Nanobody substitutions against argininosuccinate lyase

The nanobody covered a surface of argininosuccinate lyase from Rhodospirillales where a strand lay beside an acidic loop, with hydrophobic side chains among the charges. All structures and binding outcomes here were computed rather than measured.

Target sequence: MKNVAAKALLVVSSLFLMHGAALAGQQDFTIVNKTGYALKHIYVSENNNNSWDEDILGRDVLENGEYFEVSFGKAEKVCKWDMKVVYDDGESAVWSGLNLCQISKLTLKWNKNTGVTSAQTE

Starting nanobody: EVQLVESGGGVVQPGRSLRLSCAASGFSLSDYWISWVRQAPGKGLEWIGDIAPRHIRRYNPSLKSLVTISRDDSTNTLYLQMNSLRAEDTAIYYCAKDFNSKTGDADLWGKGTLVTVSS

Predicted starting complex, target first:
């Protein structure tokens, strides 16, 4: 059965650390998998796009506990992005309007009691 | 016909910077994921990072502060900028097309360029 994408949760944890560092380059962030499961795809696309763009995992799978640095080109000016995360069993979660110019780290977690995937931002 | 050729390796002193190049022929780098991978003497392959066709670059977190990947589409050339080199950065550096970091497989490998960090 499907944990439908509507169960995505965004947790913001870096409310005070916006000064000076927030806009550097500046959609760069660390993606961390702490869900307990493998992630098969992570799609990102500009907010307001009608379709998903690149899978930032390429041909790789992001195993539980793994993380990597994501960098956008210097010419990129868009701060607001949508993200879709797909588990290896096909279940997915979607976030809209993530401000990647204000986020340096994004930790994905799974709550087995609620069935909700959450994204903790820093 | 279809190949990747790395260049820019050599002997450098610790603390210095070095830029490696990877020239592609027979295909466009902007159509594929292209990776930098290194192998230190007696060690396995270590994924450094890669660049997606469009926007995204990925980096090994242990190396992110030391390396930058860029691509010049007009010359079909991929670059690896390395800073603050240390002896443990001594390795053969490869570019690879469609590298899978879990299996170590790639569709195409360059021949590699040797970087030796030595005082």
């Amino acid at each position: 059965m499907k944990n439908v994408a509507a169960k995505a949760l965004l947790v913001v944890s870096s409310l005070f650390l916006m000064h000076g560092a927030a806009l550097a380059g500046q959609q760069d962030f660390t993606i961390v998998n702490k869900t307990g499961y493998a992630l098969k795809h992570i799609y990102v696309s500009e907010n307001n796009n009608n379709s998903w763009d690149e899978d930032i995992l390429g041909r790789d799978v992001l195993e539980n506990g793994e993380y990597f640095e994501v960098s956008f080109g210097k010419a990129e000016k868009v701060c607001k992005w949508d993200m879709k995360v797909v588990y290896d069993d096909g279940e997915s979660a979607v976030w809209s309007g993530l401000n990647l110019c204000q986020i340096s780290k994004l930790t994905l977690k799974w709550n087995k009691n609620t069935g909700v995937t959450s994204a903790q931002t820093e | 016909e279809v190949q990747l050729v790395e260049s820019g390796g050599g002997v450098v002193q610790p603390g210095r910077s070095l830029r490696l190049s990877c020239a592609a022929s027979g295909f466009s780098l902007s159509d594929y994921w292209i990776s930098w991978v290194r192998q230190a003497p007696g060690k396995g392959l270590e994924w450094i990072g890669d660049i997606a066709p469009r926007h995204i670059r990925r980096y090994n977190p242990s190396l992110k502060s030391l390396v930058t990947i860029s691509r010049d589409d007009s010359t079909n050339t991929l670059y690896l900028q390395m800073n603050s080199l240390r002896a443990e950065d001594t390795a053969i550096y490869y570019c690879a097309k469609d590298f899978n970091s879990k299996t170590g497989d790639a569709d195409l490998w360059g021949k590699g360029t040797l970087v030796t960090v030595s005082s």

Numbering is sequential along each chain, not by an antibody scheme. The binder's CDR2 paired its backbone with the target strand at Glu69 and Ser71, while CDR3 met the target loop around Arg59 and Asp60.

The first mutant was R57M/S101R. In CDR2, Arg57 had paired with target Ser71, and in CDR3, Ser101 had hydrogen-bonded to target Asp60. Grafting these substitutions onto the start improved its predicted grip, making this the current lead. Met57 kept the backbone pairing, Arg101 formed a salt bridge with Asp60, and framework Trp47 settled against target Phe68. The added charge pair plausibly helped, though neither substitution was isolated.

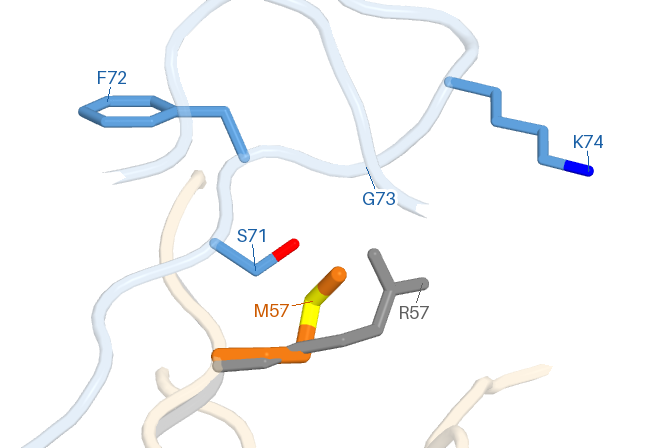
R57M beside target Ser71 and Phe72, with the old side chain gray, the new one orange and target residues blue. Only one of the repeated predictions is pictured each time, with dashes for its possible hydrogen bonds; the text goes by what most predictions agree on, which may be fewer bonds.

H55N/R58I altered CDR2, where His55 had hydrogen-bonded to target Asp53 and Glu54. Arg58 had bonded to the target loop's backbone, formed a salt bridge with Asp60 and rested on Phe68. The pair was classed as strongly reducing predicted affinity. No reliable pose emerged, perhaps because isoleucine could supply none of arginine's polar contacts.

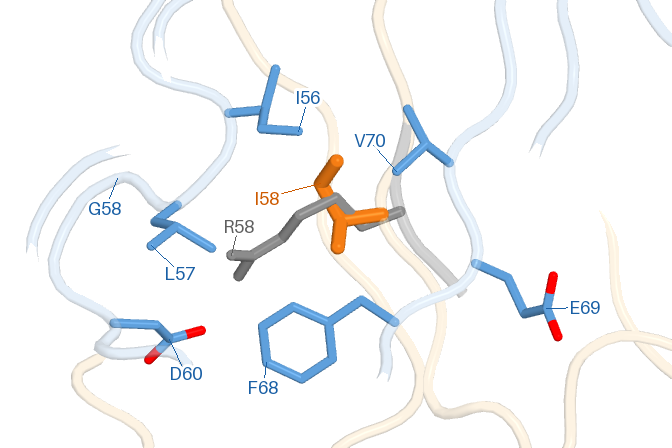
R58I near target Ile56, Leu57, Asp60 and Phe68.

Next evaluated was H55G, removing the side chain that bonded to target Asp53. It was modelled as a tighter binder than the current lead and replaced it. Gly55 kept the backbone hydrogen bond to target Glu54, and CDR1 Trp33 gained contact with target Leu57. Glycine's small size and flexibility may have let CDR2 settle more comfortably.

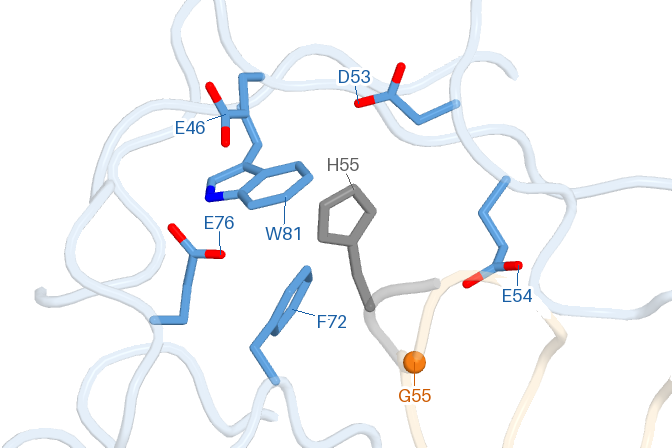
H55G beside target Asp53 and Glu54.

M57R/D98I replaced the methionine paired with target Ser71 and the CDR3 aspartate lying against target Arg59. It greatly weakened predicted binding, leaving no dependable pose. Arg57 had been accommodated in the starting design, so suspicion fell partly on losing an acid beside the target's arginine.

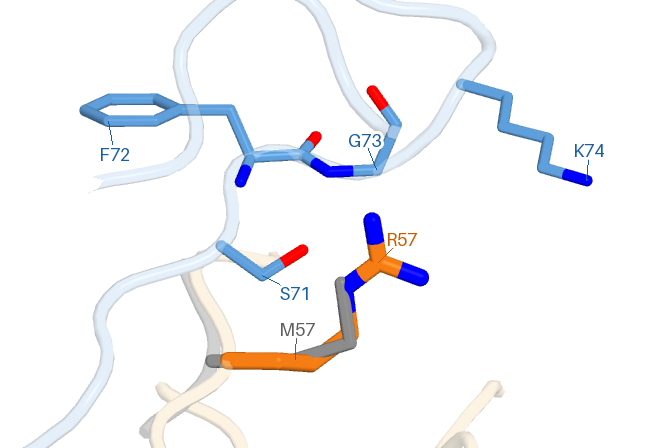
M57R laid onto the earlier pose, near target Ser71 and Lys74.

P53A/G55L/R58H changed CDR2 residues that had, respectively, grazed target Glu54, bonded to it through the backbone, and engaged target Ile56, Asp60 and Phe68. The computed verdict was strongly destabilizing for binding. The mutant could not be placed with confidence. Histidine probably lacked arginine's reach and charge, and leucine may have crowded the turn.

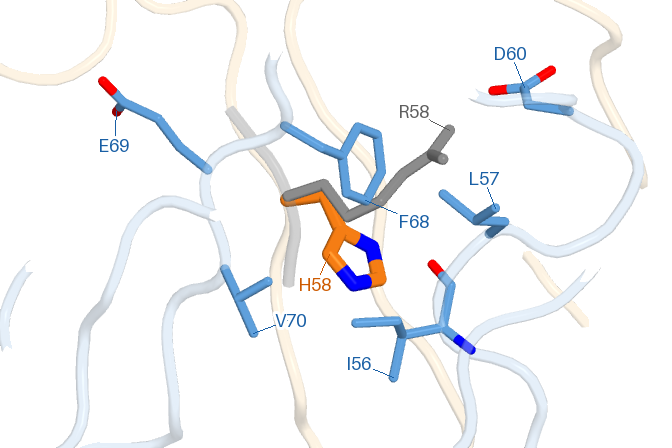
R58H among target Ile56, Asp60 and Phe68.

In P53K/D98I, the outgoing proline had brushed target Glu54 and the aspartate had leaned on target Arg59. Adding the pair to the current lead greatly loosened its predicted grip. The pose shifted: Lys53 engaged Glu54, Ile98 found no steady partner, and binder Trp33 and Trp47 lost contacts. The new interactions apparently did not repay the lost aromatic packing.

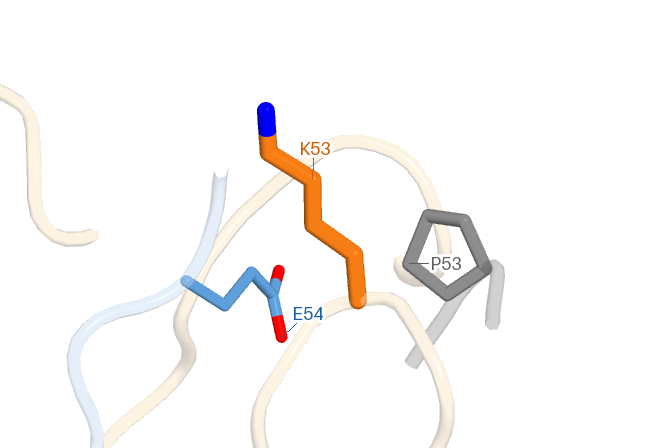
P53K beside target Glu54.

R54K/M57P replaced the CDR2 arginine lying along target Asp53 and Glu54, and the methionine paired with target Ser71. The prediction marked it as sharply affinity-reducing, with no trustworthy pose. Proline has no backbone amide hydrogen and fits strands poorly, so it may have broken the pairing, although lysine's share was unknown.

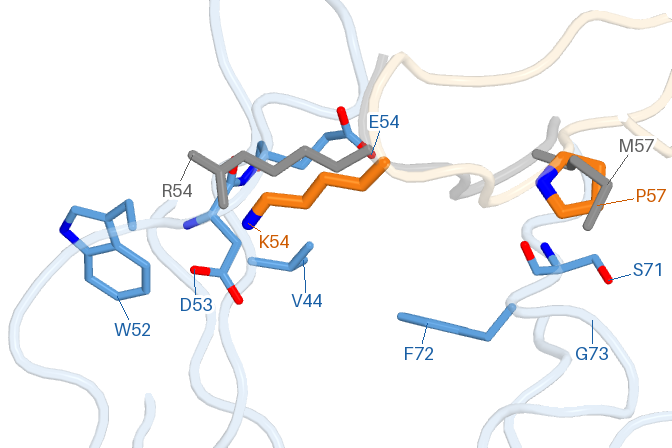
R54K/M57P laid onto the earlier pose, near target Asp53, Glu54 and Ser71.

M57D/D98P revisited the residues touching target Ser71 and Arg59. The resulting binder was predicted to be far looser than the current lead, and its placement was uncertain. Aspartate, a poor strand former, brought negative charge toward an acidic surface, while proline may have distorted CDR3.

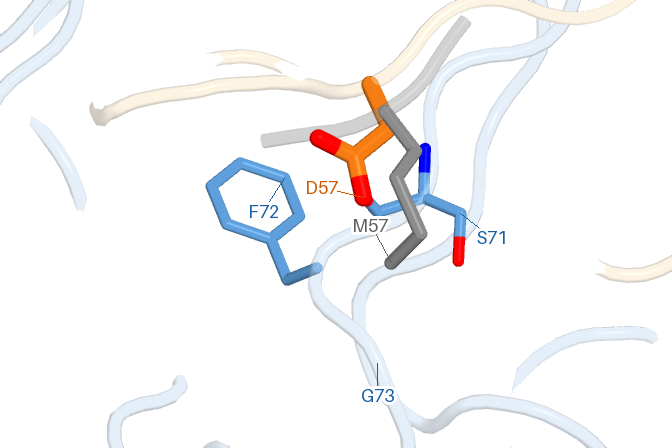
M57D laid onto the earlier pose, near target Ser71 and Phe72.

I34M/R54F/D107E spanned all three CDRs. Ile34 had no steady target contact, Arg54 had lain against target Asp53 and Glu54, and Asp107 had formed a salt bridge with target Arg59. The combination improved predicted binding and became the current lead. Phe54 spread over target Glu54, Asp55 and Ile56, while neither Met34 nor Glu107 held a steady contact. Aromatic packing may have outweighed the lost polar bonds, but indirect effects of the other substitutions remained possible.

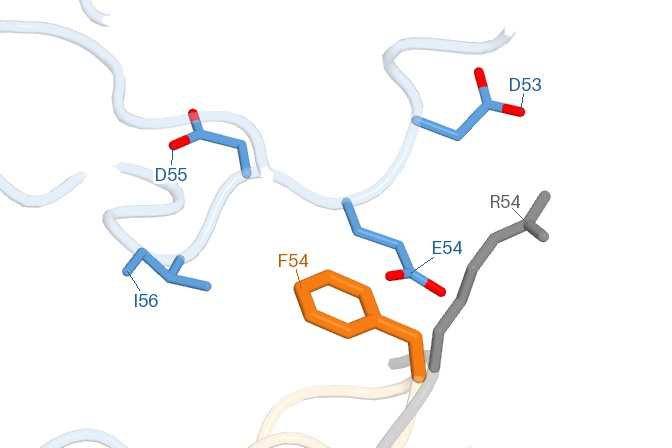
R54F beside target Glu54, Asp55 and Ile56.

G55E/I56L/R58V altered consecutive parts of CDR2. Gly55 by now had no steady contact, binder Ile56 nestled against target Ile56 and Phe72, and Arg58 still reached target Asp60 and Phe68. The modelled effect on binding was severely destabilizing, and no convincing pose remained. Losing arginine, adding an acid near the acidic loop and reshaping the hydrophobic contact could each have contributed.

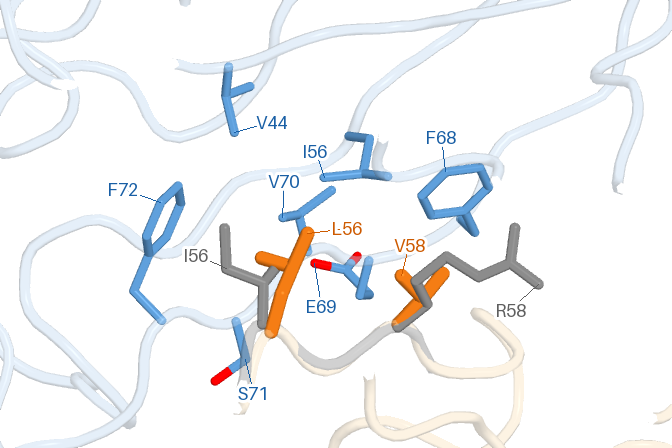
I56L/R58V laid onto the earlier pose, near target Ile56, Phe68 and Phe72.

Y59F/R101Y changed the CDR2 tyrosine that paired with target Glu69 and touched Ser71, and the arginine now bridging target Asp60 and Glu66. Grafted onto the current lead, it loosened the predicted grip considerably. Phe59 preserved the strand contacts, but Tyr101 only skimmed the two acids, suggesting that lost salt bridges explained part of the decline.

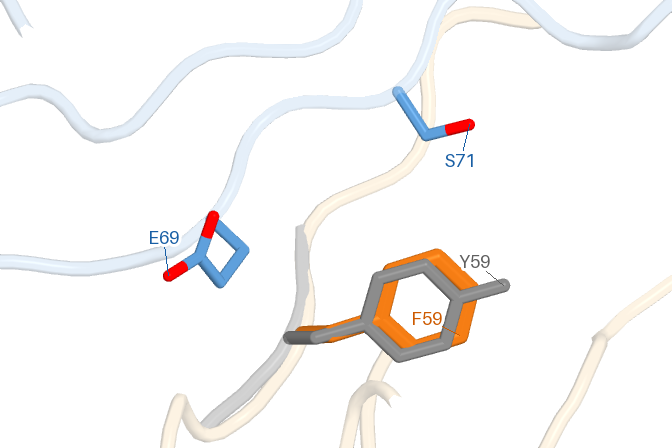
Y59F beside target Glu69 and Ser71.

R101A alone shortened that same partner of target Asp60 and Glu66. It was classed as lowering predicted affinity. Ala101 scarcely reached Asp60, and binder Trp33 lost contact with target Leu57. This single substitution supported the value of a long, positive side chain between the acids.

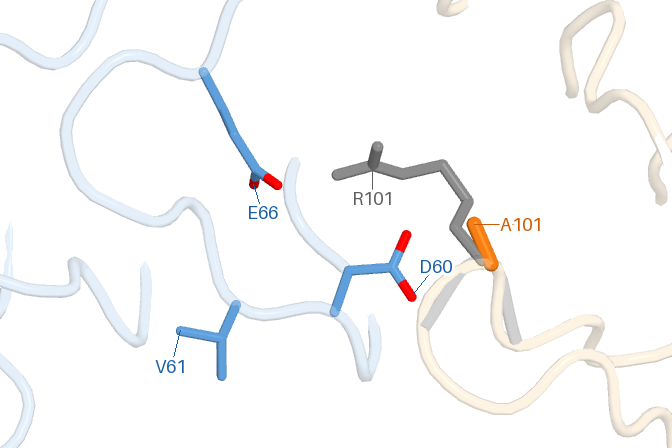
R101A near target Asp60, Val61 and Glu66.

R58Y/Y59E exchanged the arginine spanning target Ile56, Asp60 and Phe68, and the tyrosine against target Ser71. This mutant was computed to bind far more loosely than the current lead, without a credible pose. The likely costs were a missing salt bridge and a new negative charge near target Glu69.

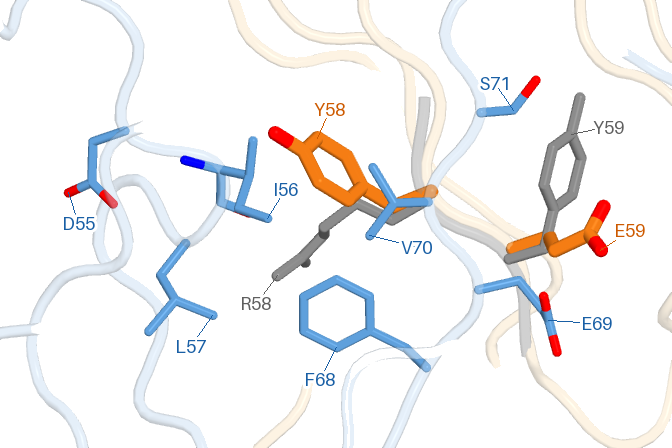
R58Y/Y59E laid onto the earlier pose, near target Phe68, Glu69 and Ser71.

F54Y/G55A/Y59L replaced the phenylalanine covering target Glu54 through Ile56, the neighbouring glycine with no steady partner, and the tyrosine on target Ser71. It weakened predicted binding substantially. Tyr54 hydrogen-bonded to the backbone of target Asp55 but left target Ile56, and Ala55 grazed Ser71. Leu59 kept its backbone pairing while its side chain moved to target Glu69. Poorer packing was a plausible cause, though no one substitution could be blamed.

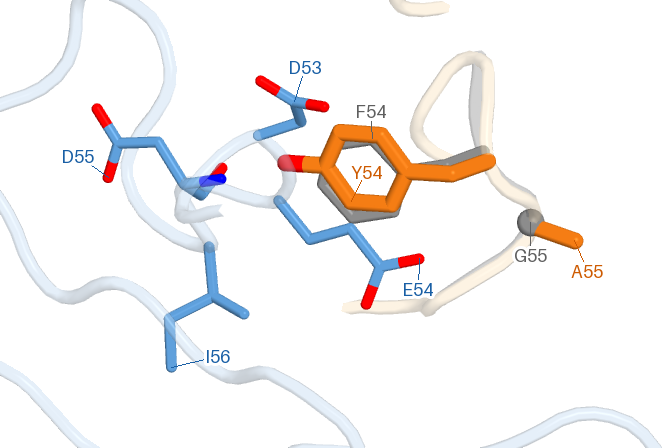
F54Y/G55A beside target Glu54, Asp55 and Ile56.

G55D/I56R/Y59I changed that glycine, the isoleucine against target Ile56 and Phe72, and the tyrosine paired with target Glu69. The computed verdict was heavily destabilizing for binding, with no reliable placement. Arginine probably suited the hydrophobic patch poorly, and the target's acids may have repelled aspartate.

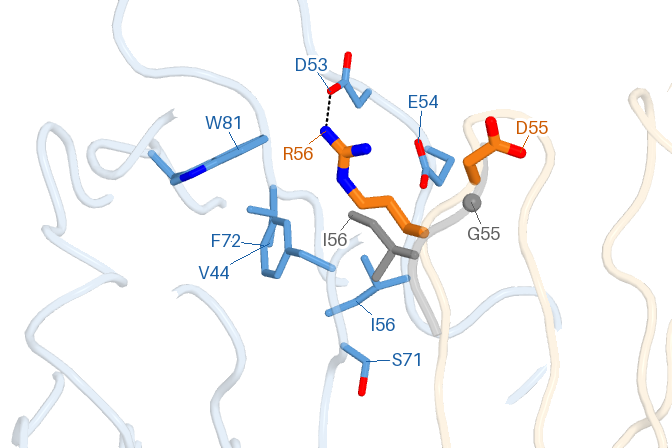
G55D/I56R near target Asp53, Glu54, Ile56 and Phe72.

R101Y alone replaced the arginine bridging target Asp60 and Glu66. It loosened the current lead's predicted grip. Tyr101 rested on Asp60, but bulk apparently could not replace charge. The decline was smaller than for Y59F/R101Y, hinting that the Tyr59 hydroxyl mattered, although the contacts did not show why.

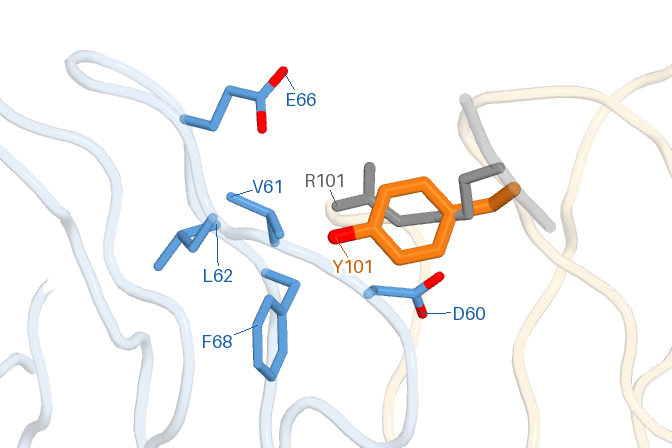
R101Y near target Asp60, Glu66 and Phe68.

The best design overall was the I34M/R54F/D107E mutant, which also carried R57M/S101R and H55G. It had a confidently modelled interface and was predicted to bind far better than the start.

Final nanobody: EVQLVESGGGVVQPGRSLRLSCAASGFSLSDYWMSWVRQAPGKGLEWIGDIAPFGIMRYNPSLKSLVTISRDDSTNTLYLQMNSLRAEDTAIYYCAKDFNRKTGDAELWGKGTLVTVSS

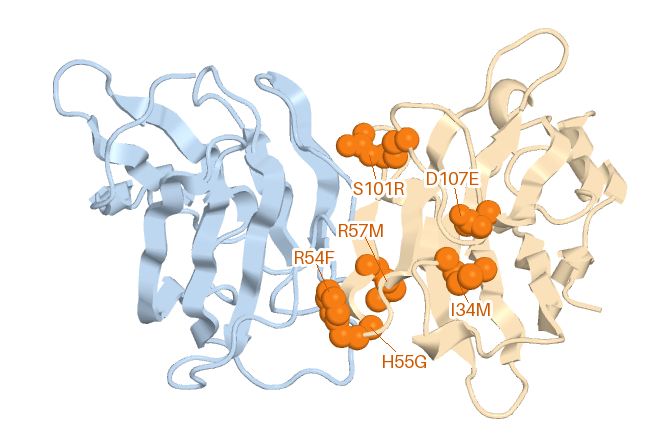
The final complex, with the target pale blue, the binder pale orange and side chains differing from the start as orange spheres.

The predictions favored a binder whose residues 57 and 59, best seen as methionine and tyrosine, paired through their backbones with target Ser71 and Glu69. They favored long, positive side chains facing the acids, with binder Arg58, Arg101 and Lys102 around target Asp60 and Glu66. Hydrophobic packing completed the interface: binder Trp33, Phe54 and Ile56 gathered around target Ile56, and Trp47 and Pro61 met target Phe68. Glycine at 55 and arginine at 101 had direct support from single substitutions, while other preferences rested on combinations or contacts alone. With that caution, the predictions argued against replacing Arg58, Tyr59 or Asp98, removing the charge at 101, charging position 56, or putting proline or acids into the paired CDR2 strand.